Q: A tyrosine stands out in one loop of this target, with side chains from two binder helices gathered around it. The protein is the ATP-dependent DNA helicase RecG from Bacillales, possibly just one domain of it, and its partner is a helical minibinder of 75 residues.

The target sequence is MKNKSEIMRIIQQLDHHIADDFEAQDLDFKQWNYSAVEENVNKMIKYAVCMANGGGGSVVFGVADKVRGIDNVLIGVPFDVDIKELQKRVFENTDPHIIPSFDELFYKDHSIRLLVMNVLPETPPYTITGGTATIRQGKECLPYRNNS

The starting binder sequence is MTQAERDQAEAVEFILIARKELLKVMAAGGSEEGLRIYERFLAELNRGKSREERRRVFRLYLRLLEAALRRARAQ

This is the structural model for those sequences.
């Protein structure tokens, strides 16, 4: 799993590369959705399960993954989005329960806030509460388990 | 392109325009006021329930950033 400094170095390369090029087993990039706000939390829950089942990893929020040019890529996350509330939402909606850790990154004299959700490797299987399971394989979150 | 995708693209454009104005405010020496306005803009944009609410928020906060720029330059 990449540490904060490694993620910062990748972000600095986004002037000339798209974020998708750096996605891997342990790293994904998601934009913050301002038009459908509940989708952000739903993605966090899904990707927490996905990463936990897939050996752990990080998801960076506030980054457009298929755009070049750092001024266009770093959309950011609203400054009043509360990390403790996000942790609570993921915890309450995962089975077994997942407690992600979060790092904050700031760019351009604090005009841009990014959130890094870190998920430790755990013993599968994890699910969304009352829902399905996914697992990270390469750059994708795929269906993990089927009860037959 | 879906309506949800168009709405998100529009919100992103508002953010990019507002950030360009913020950077002018900061360059003119108004960083504290500029950042406060911009942080509130993102929070209110994130609370918008409709395209019209997000457009209203954008128009309001862009005017506030423009006024902050005038104040910083008049310093």
């Amino acid at each position: 799993m990449k540490n904060k400094s490694e993620i910062m170095r990748i972000i600095q390369q986004l002037d000339h590369h798209i974020a998708d090029d750096f996605e891997a087993q342990d790293l994904d990039f998601k934009q913050w959705n301002y038009s459908a706000v509940e989708e952000n939390v739903n993605k966090m829950i899904k990707y927490a399960v996905c990463m936990a089942n897939g050996g752990g990893g990080s998801v960076v929020f506030g980054v457009a993954d298929k755009v070049r040019g750092i001024d266009n890529v770093l959309i950011g996350v609203p400054f009043d989005v509360d990390i403790k509330e996000l942790q609570k939402r993921v915890f309450e909606n995962t089975d077994p329960h997942i407690i992600p850790s979060f790092d904050e990154l700031f760019y351009k004299d604090h005009s841009i806030r990014l959130l890094v959700m870190n998920v430790l490797p755990e013993t599968p299987p994890y699910t969304i509460t009352g829902g399905t399971a996914t697992i990270r394989q390469g750059k994708e979150c795929l269906p993990y388990r089927n009860n037959s | 392109m879906t309506q949800a995708e168009r709405d998100q693209a529009e919100a992103v454009e508002f953010i990019l325009i507002a950030r360009k104005e913020l950077l002018k405010v900061m360059a003119a020496g108004g960083s504290e006021e500029g950042l406060r306005i911009y942080e509130r803009f993102l929070a209110e944009l994130n609370r918008g329930k409709s395209r019209e609410e997000r457009r209203r928020v954008f128009r309001l906060y862009l005017r506030l950033l423009e006024a902050a720029l005038r104040r910083a330059r008049a310093q």

What kind of evidence is there on how they fit together?

A: Every structure and every effect on binding discussed here is computed, and none is measured. Each design makes one replacement in the binder and is compared with the running best, initially the starting sequence.

Q: Binder D7, in helix 1, only grazes target S35. What does D7L do?

A: It is predicted to be severely damaging, and the binder no longer has a reliable modelled position on the target. So faint a contact doesn't explain so large an effect, though this spot may need a polar side chain.

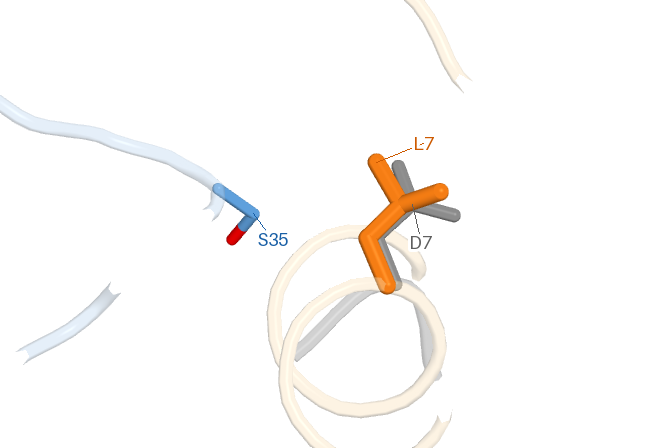
D7L is shown near target S35, with the old side chain in gray, the new one in orange and the target residue in blue. The close-ups each come from a single predicted structure, whose polar contacts are dashed; only those that persist from model to model count as bonds in the text.

Q: Binder R19, in helix 1, hydrogen-bonds to the backbone of target D71 and L74 and rests against I112. How does R19K fare?

A: That design is expected to reduce affinity sharply, and no convincing complex emerges. Lysine keeps the positive charge, so the likely requirement is arginine's flat guanidinium group, which can reach several backbone carbonyls at once.

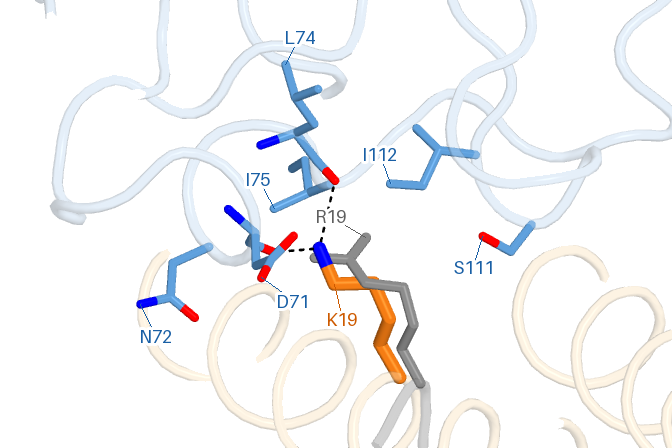
R19K is shown among target D71, N72, L74, I75, S111 and I112.

Q: Binder I15, also in helix 1, lies against that loop tyrosine, target Y34. What about I15K?

A: The replacement is predicted to be highly damaging, leaving the binder's placement uncertain. Isoleucine offers the ring a nonpolar surface, whereas lysine probably brings a charge into a place with little water to stabilize it.

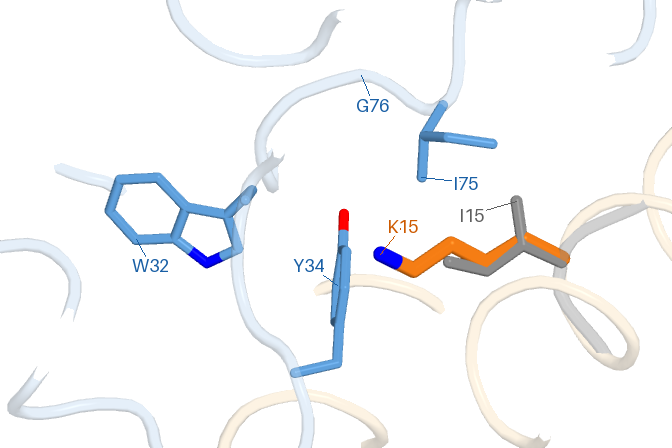
I15K, laid onto the earlier design's pose, is shown with target W32, Y34, I75 and G76.

Q: Binder S31, in helix 2, has no lasting contact with the target. What happens with S31K?

A: It is expected to enhance affinity, and this design becomes the running best. K31 lies against target D109 and forms a salt bridge with it. The long, positive side chain apparently reaches an acidic loop residue that serine cannot.

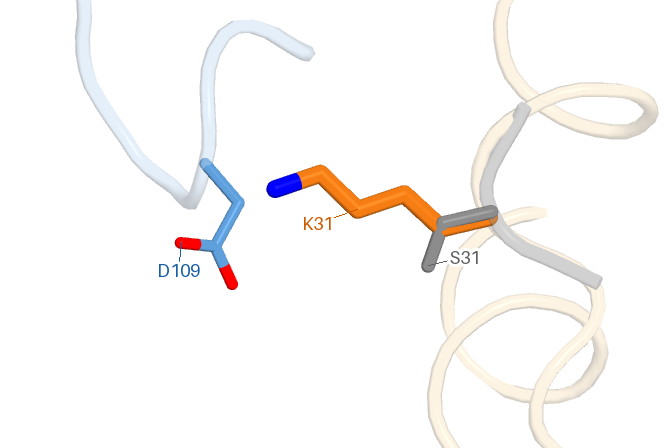
S31K is shown beside target D109.

Q: Binder E21, in helix 1, also lacks a steady partner on the target. And E21T?

A: It is predicted to be tolerated, with no gain, so E21 stays. Threonine makes no regular contact either, which suggests that the position lies outside the interface.

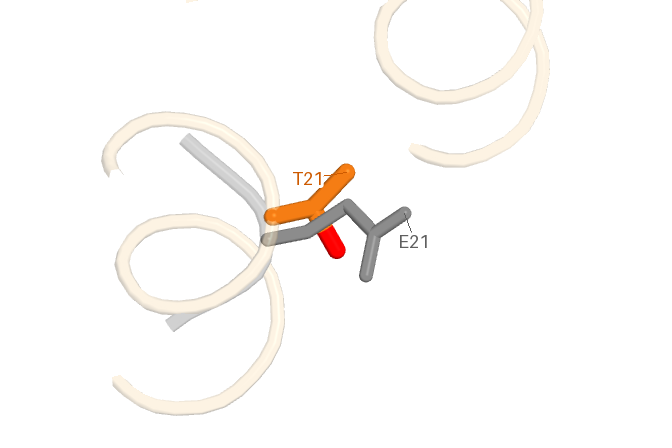
E21T is shown with no target residue close enough to draw.

Q: Binder K31 now pairs with target D109. What does K31A do?

A: A large reduction in affinity is expected. Alanine has no stable contact with the target, which supports the idea that lysine's reach and charge matter here. The contacts don't explain why this loss exceeds the earlier gain over serine.

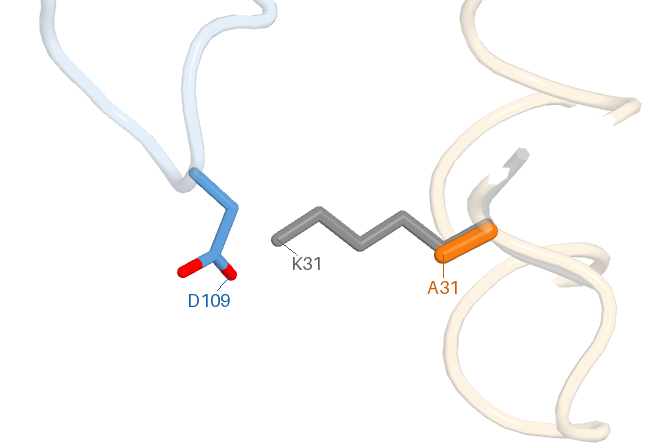
K31A is shown beside target D109.

Q: Binder A43, in helix 2, just brushes target D80. How does A43F compare?

A: Predicted affinity is about the same, so alanine is kept. F43 leans on target D80, and binder Q8 picks up a hydrogen bond to target Q31. A nonpolar ring is a poor match for a carboxylate, which may be why the added contact brings no benefit.

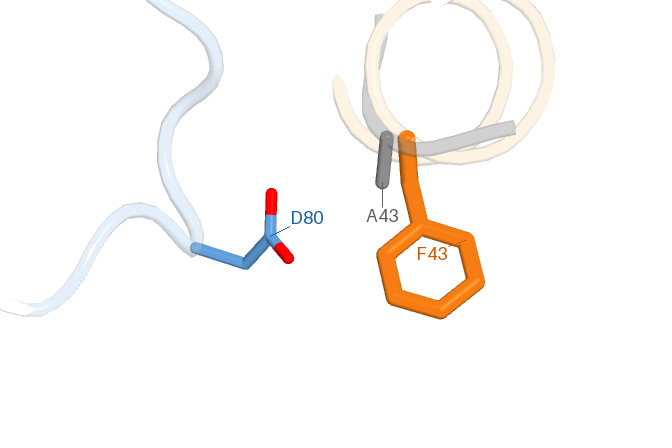
A43F is shown next to target D80.

Q: Binder Q8, in helix 1, hydrogen-bonds to the backbone of target W32, Y34 and S35 and touches N33. What comes of Q8Y?

A: It is predicted to be very damaging, with no dependable bound arrangement. Glutamine's slim amide can both donate and accept hydrogen bonds, which suits an exposed loop backbone. Tyrosine is probably too bulky and cannot reproduce that pattern.

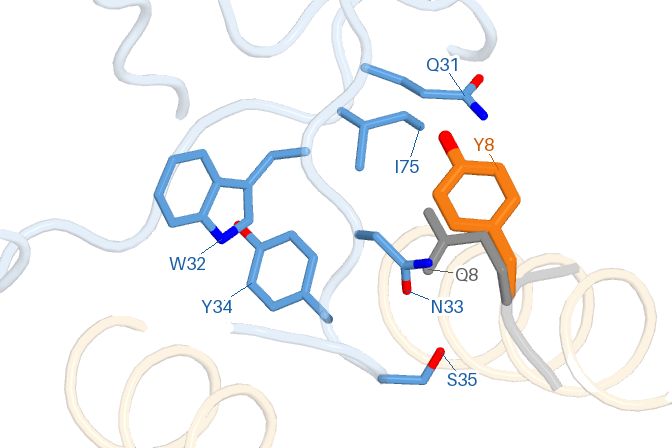
Q8Y is shown with target Q31, W32, N33, Y34, S35 and I75.

Q: Binder E39, in helix 2, sits against target F79. What is the prediction for E39S?

A: The replacement is predicted to be tolerated, and the running best stands. Serine still touches target F79, and the bond from binder Q8 to target Q31 appears again. Neither glutamate's length nor its charge seems essential.

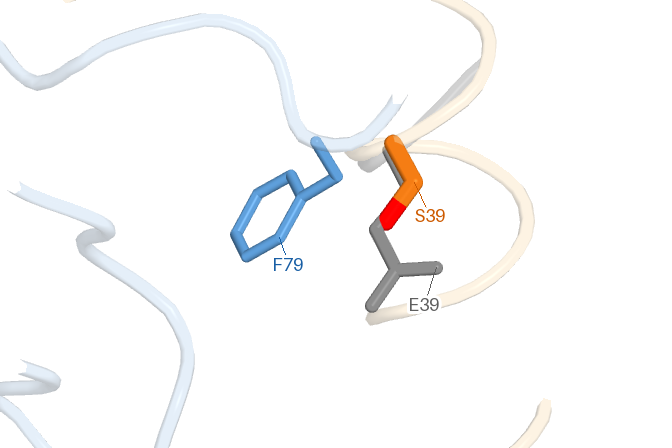
E39S is shown beside target F79.

Q: And E39D, at that same contact with target F79?

A: This one is expected to reduce affinity. D39 still meets target F79. Binder Q8 gains the bond to target Q31 and binder L42 reaches target Y34, but the backbone of binder A4 loses a hydrogen bond to target S35. Since serine is tolerated, shortness alone is an unlikely cause. A charge held close to the helix may be unfavorable, though the contacts don't settle it.

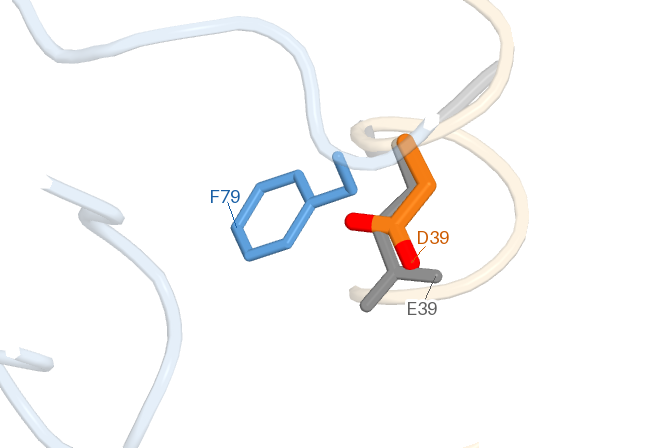
E39D is shown beside target F79.

Q: Binder L23, in helix 1, makes no consistent contact with the target. What about L23F?

A: It is predicted to be advantageous, so the running best now carries S31K/L23F. F23 rests on target K108, probably because its broad ring can cover the hydrocarbon part of the lysine. Binder Q8 also bonds to target Q31, but that bond appears in unimproved designs too, making the ring the likelier cause.

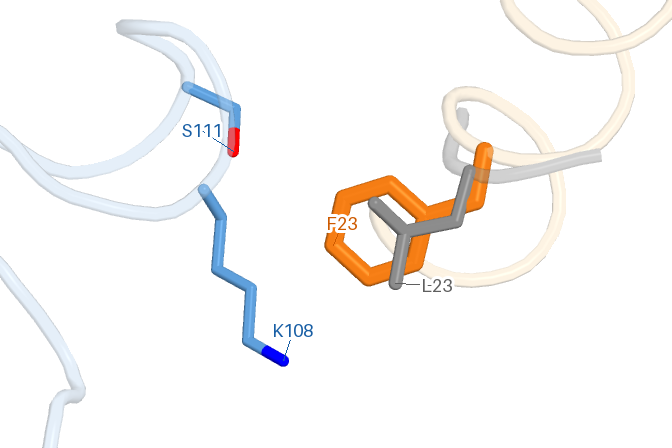
L23F is shown with target K108 and S111.

Q: With F23 in place, binder E39 still lies against target F79. How does E39S fare in this setting?

A: Again, essentially no change in affinity is expected, and E39 is retained. Serine keeps the contact with target F79, so the ring at binder position 23 doesn't appear to alter what this position needs.

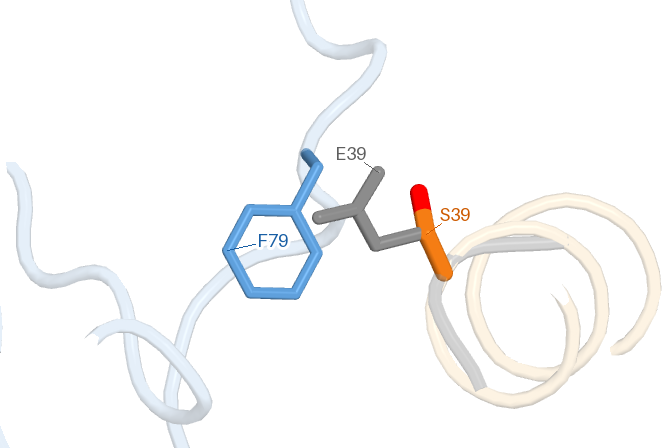
E39S is shown with target F79.

Q: Binder F23 touches target K108. What follows from F23D?

A: The design is predicted to be damaging. D23 does form a salt bridge with target K108, but an exposed charge pair competes with water and may be worth less than the nonpolar contact it displaces.

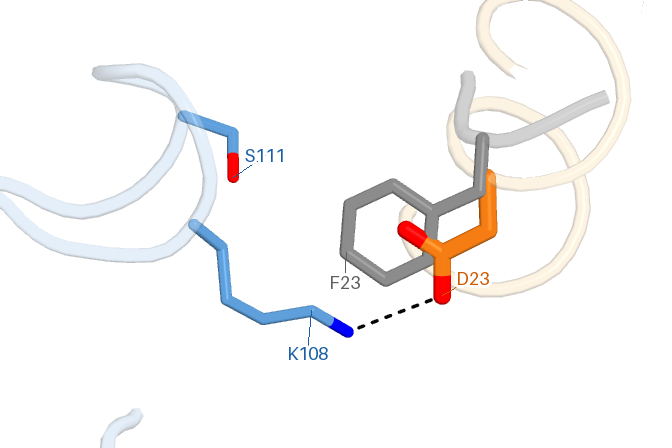
F23D is shown with target K108 and S111.

Q: Back at binder E39, next to target F79, what does E39F do?

A: It is predicted to be tolerated, without displacing the running best. F39 touches target F79 and S111, and binder Q8 gains a bond to the backbone of target S35. Meanwhile binder Y38 and L42 lose target F79, and binder N46 loses target Y34. The large ring seems to trade its neighbors' contacts for its own.

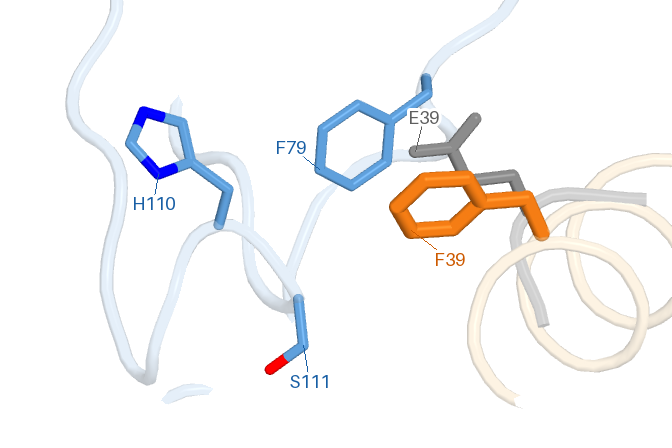
E39F is shown among target F79, H110 and S111.

Q: Binder N46, in helix 2, hydrogen-bonds to target W32 and nestles against Y34, V37 and P78. How about N46D?

A: Affinity is expected to fall. D46 keeps the bond to target W32 and the contacts with Y34 and P78, but loses V37, and the backbone bond from binder A4 to target S35 disappears. The two side chains have nearly the same shape, so the likely cost is a charge in largely nonpolar surroundings.

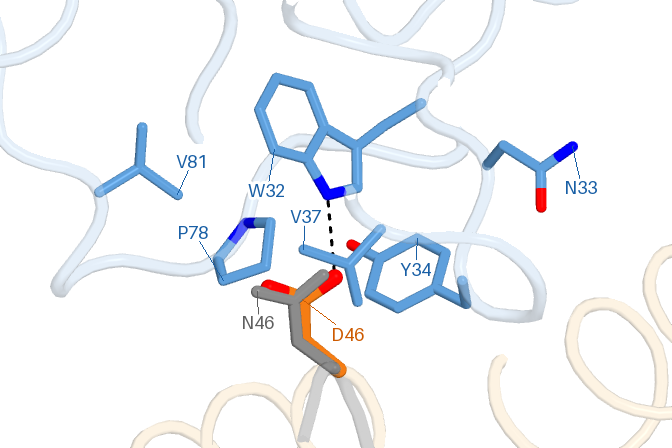
N46D is shown with target W32, N33, Y34, V37, P78 and V81.

Q: Binder Y38, in helix 2, leans against target F79. What happens with Y38N?

A: The predicted effect is neutral, and tyrosine stays. N38 hydrogen-bonds to the backbone of target S111, while binder M26 parts from target D109 and binder L42 from target P78. The new bond may roughly offset the lost packing.

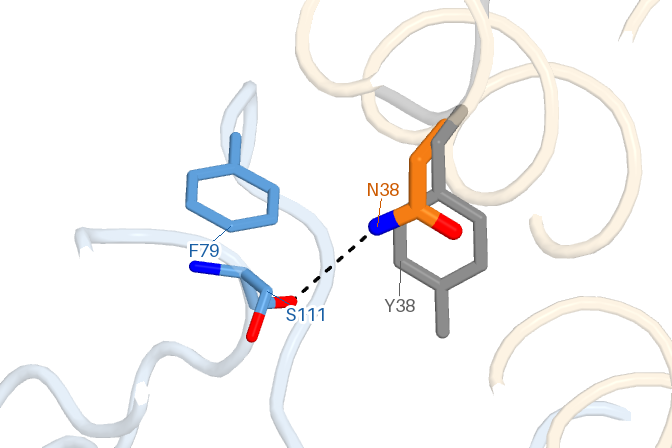
Y38N is shown with target F79 and S111.

Q: Binder A4, in helix 1, bonds through its backbone to target S35. What does A4Y bring?

A: It is expected to reduce affinity. Y4 hydrogen-bonds to target N33 and touches target A36 and the target's own E39. The backbone of binder Q8 now bonds to target S35 and binder L42 meets target Y34, but binder Y38 loses target F79. Making room for the ring may shift the binder into a poorer overall fit.

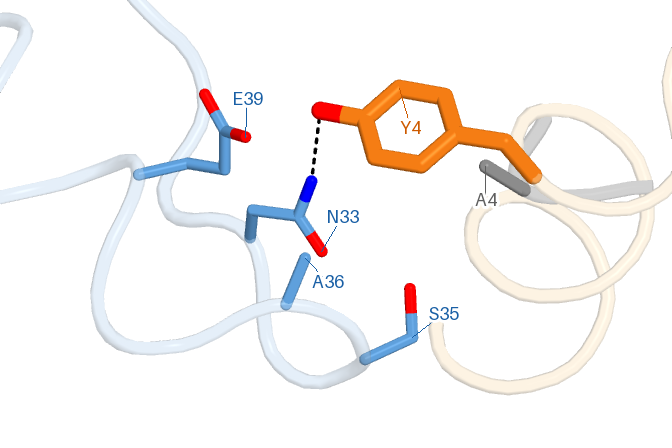
A4Y is shown with target N33, S35, A36 and E39.

Q: Binder R47, in helix 2, forms a salt bridge with target D80. What about R47P?

A: That replacement is predicted to be severely damaging. Proline loses the salt bridge and only skims target V37. Binder L45 and N46 both lose target Y34, and N46 also loses V37. Proline lacks the backbone hydrogen a helix relies on, so distortion probably adds to the loss of charge, though this design cannot separate the two.

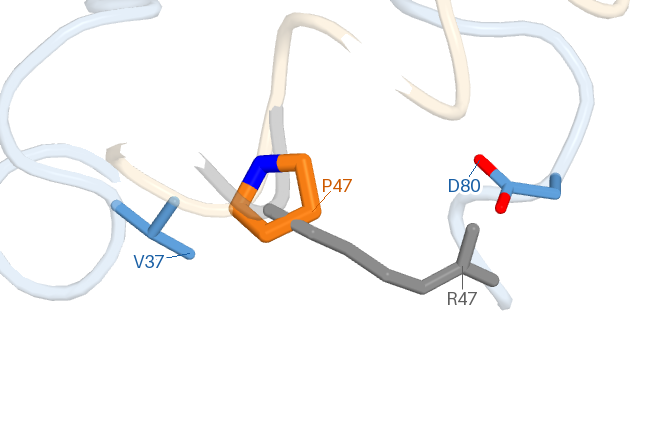
R47P is shown with target V37 and D80.

Q: Which design is best overall?

A: The one carrying S31K/L23F, which is expected to enhance affinity greatly over the start and has a confidently modelled interface.

Its sequence is MTQAERDQAEAVEFILIARKELFKVMAAGGKEEGLRIYERFLAELNRGKSREERRRVFRLYLRLLEAALRRARAQ

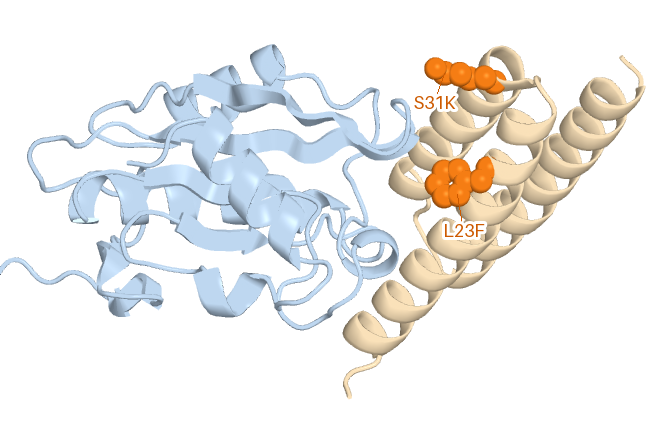
The whole final complex is shown with the target in pale blue, the binder in pale orange and the side chains changed by S31K/L23F as orange spheres.

Q: So what does this target want from a binder?

A: The site is mostly loops, and the predictions favor polar side chains shaped to meet their backbone. In the best design, binder Q8 bonds to the backbone of target W32 and Y34, and binder R19 to that of target L74 and I75. Around target Y34, they favor nonpolar I15 and uncharged N46 on the binder, with an unbroken helix 2 presenting R47 to target D80. Along the target's K108 and D109 loop, they favor an aromatic ring at binder position 23 and a lysine at 31.

Binder positions 21, 38, 39 and 43 accept some variety, although added contacts bring no predicted gain there. The predictions argue against aspartate at binder positions 23, 39 and 46, lysine at 15 and 19, tyrosine at 4 and 8, alanine at 31 and proline at 47. They also favor keeping binder D7 over leucine, however little it appears to touch.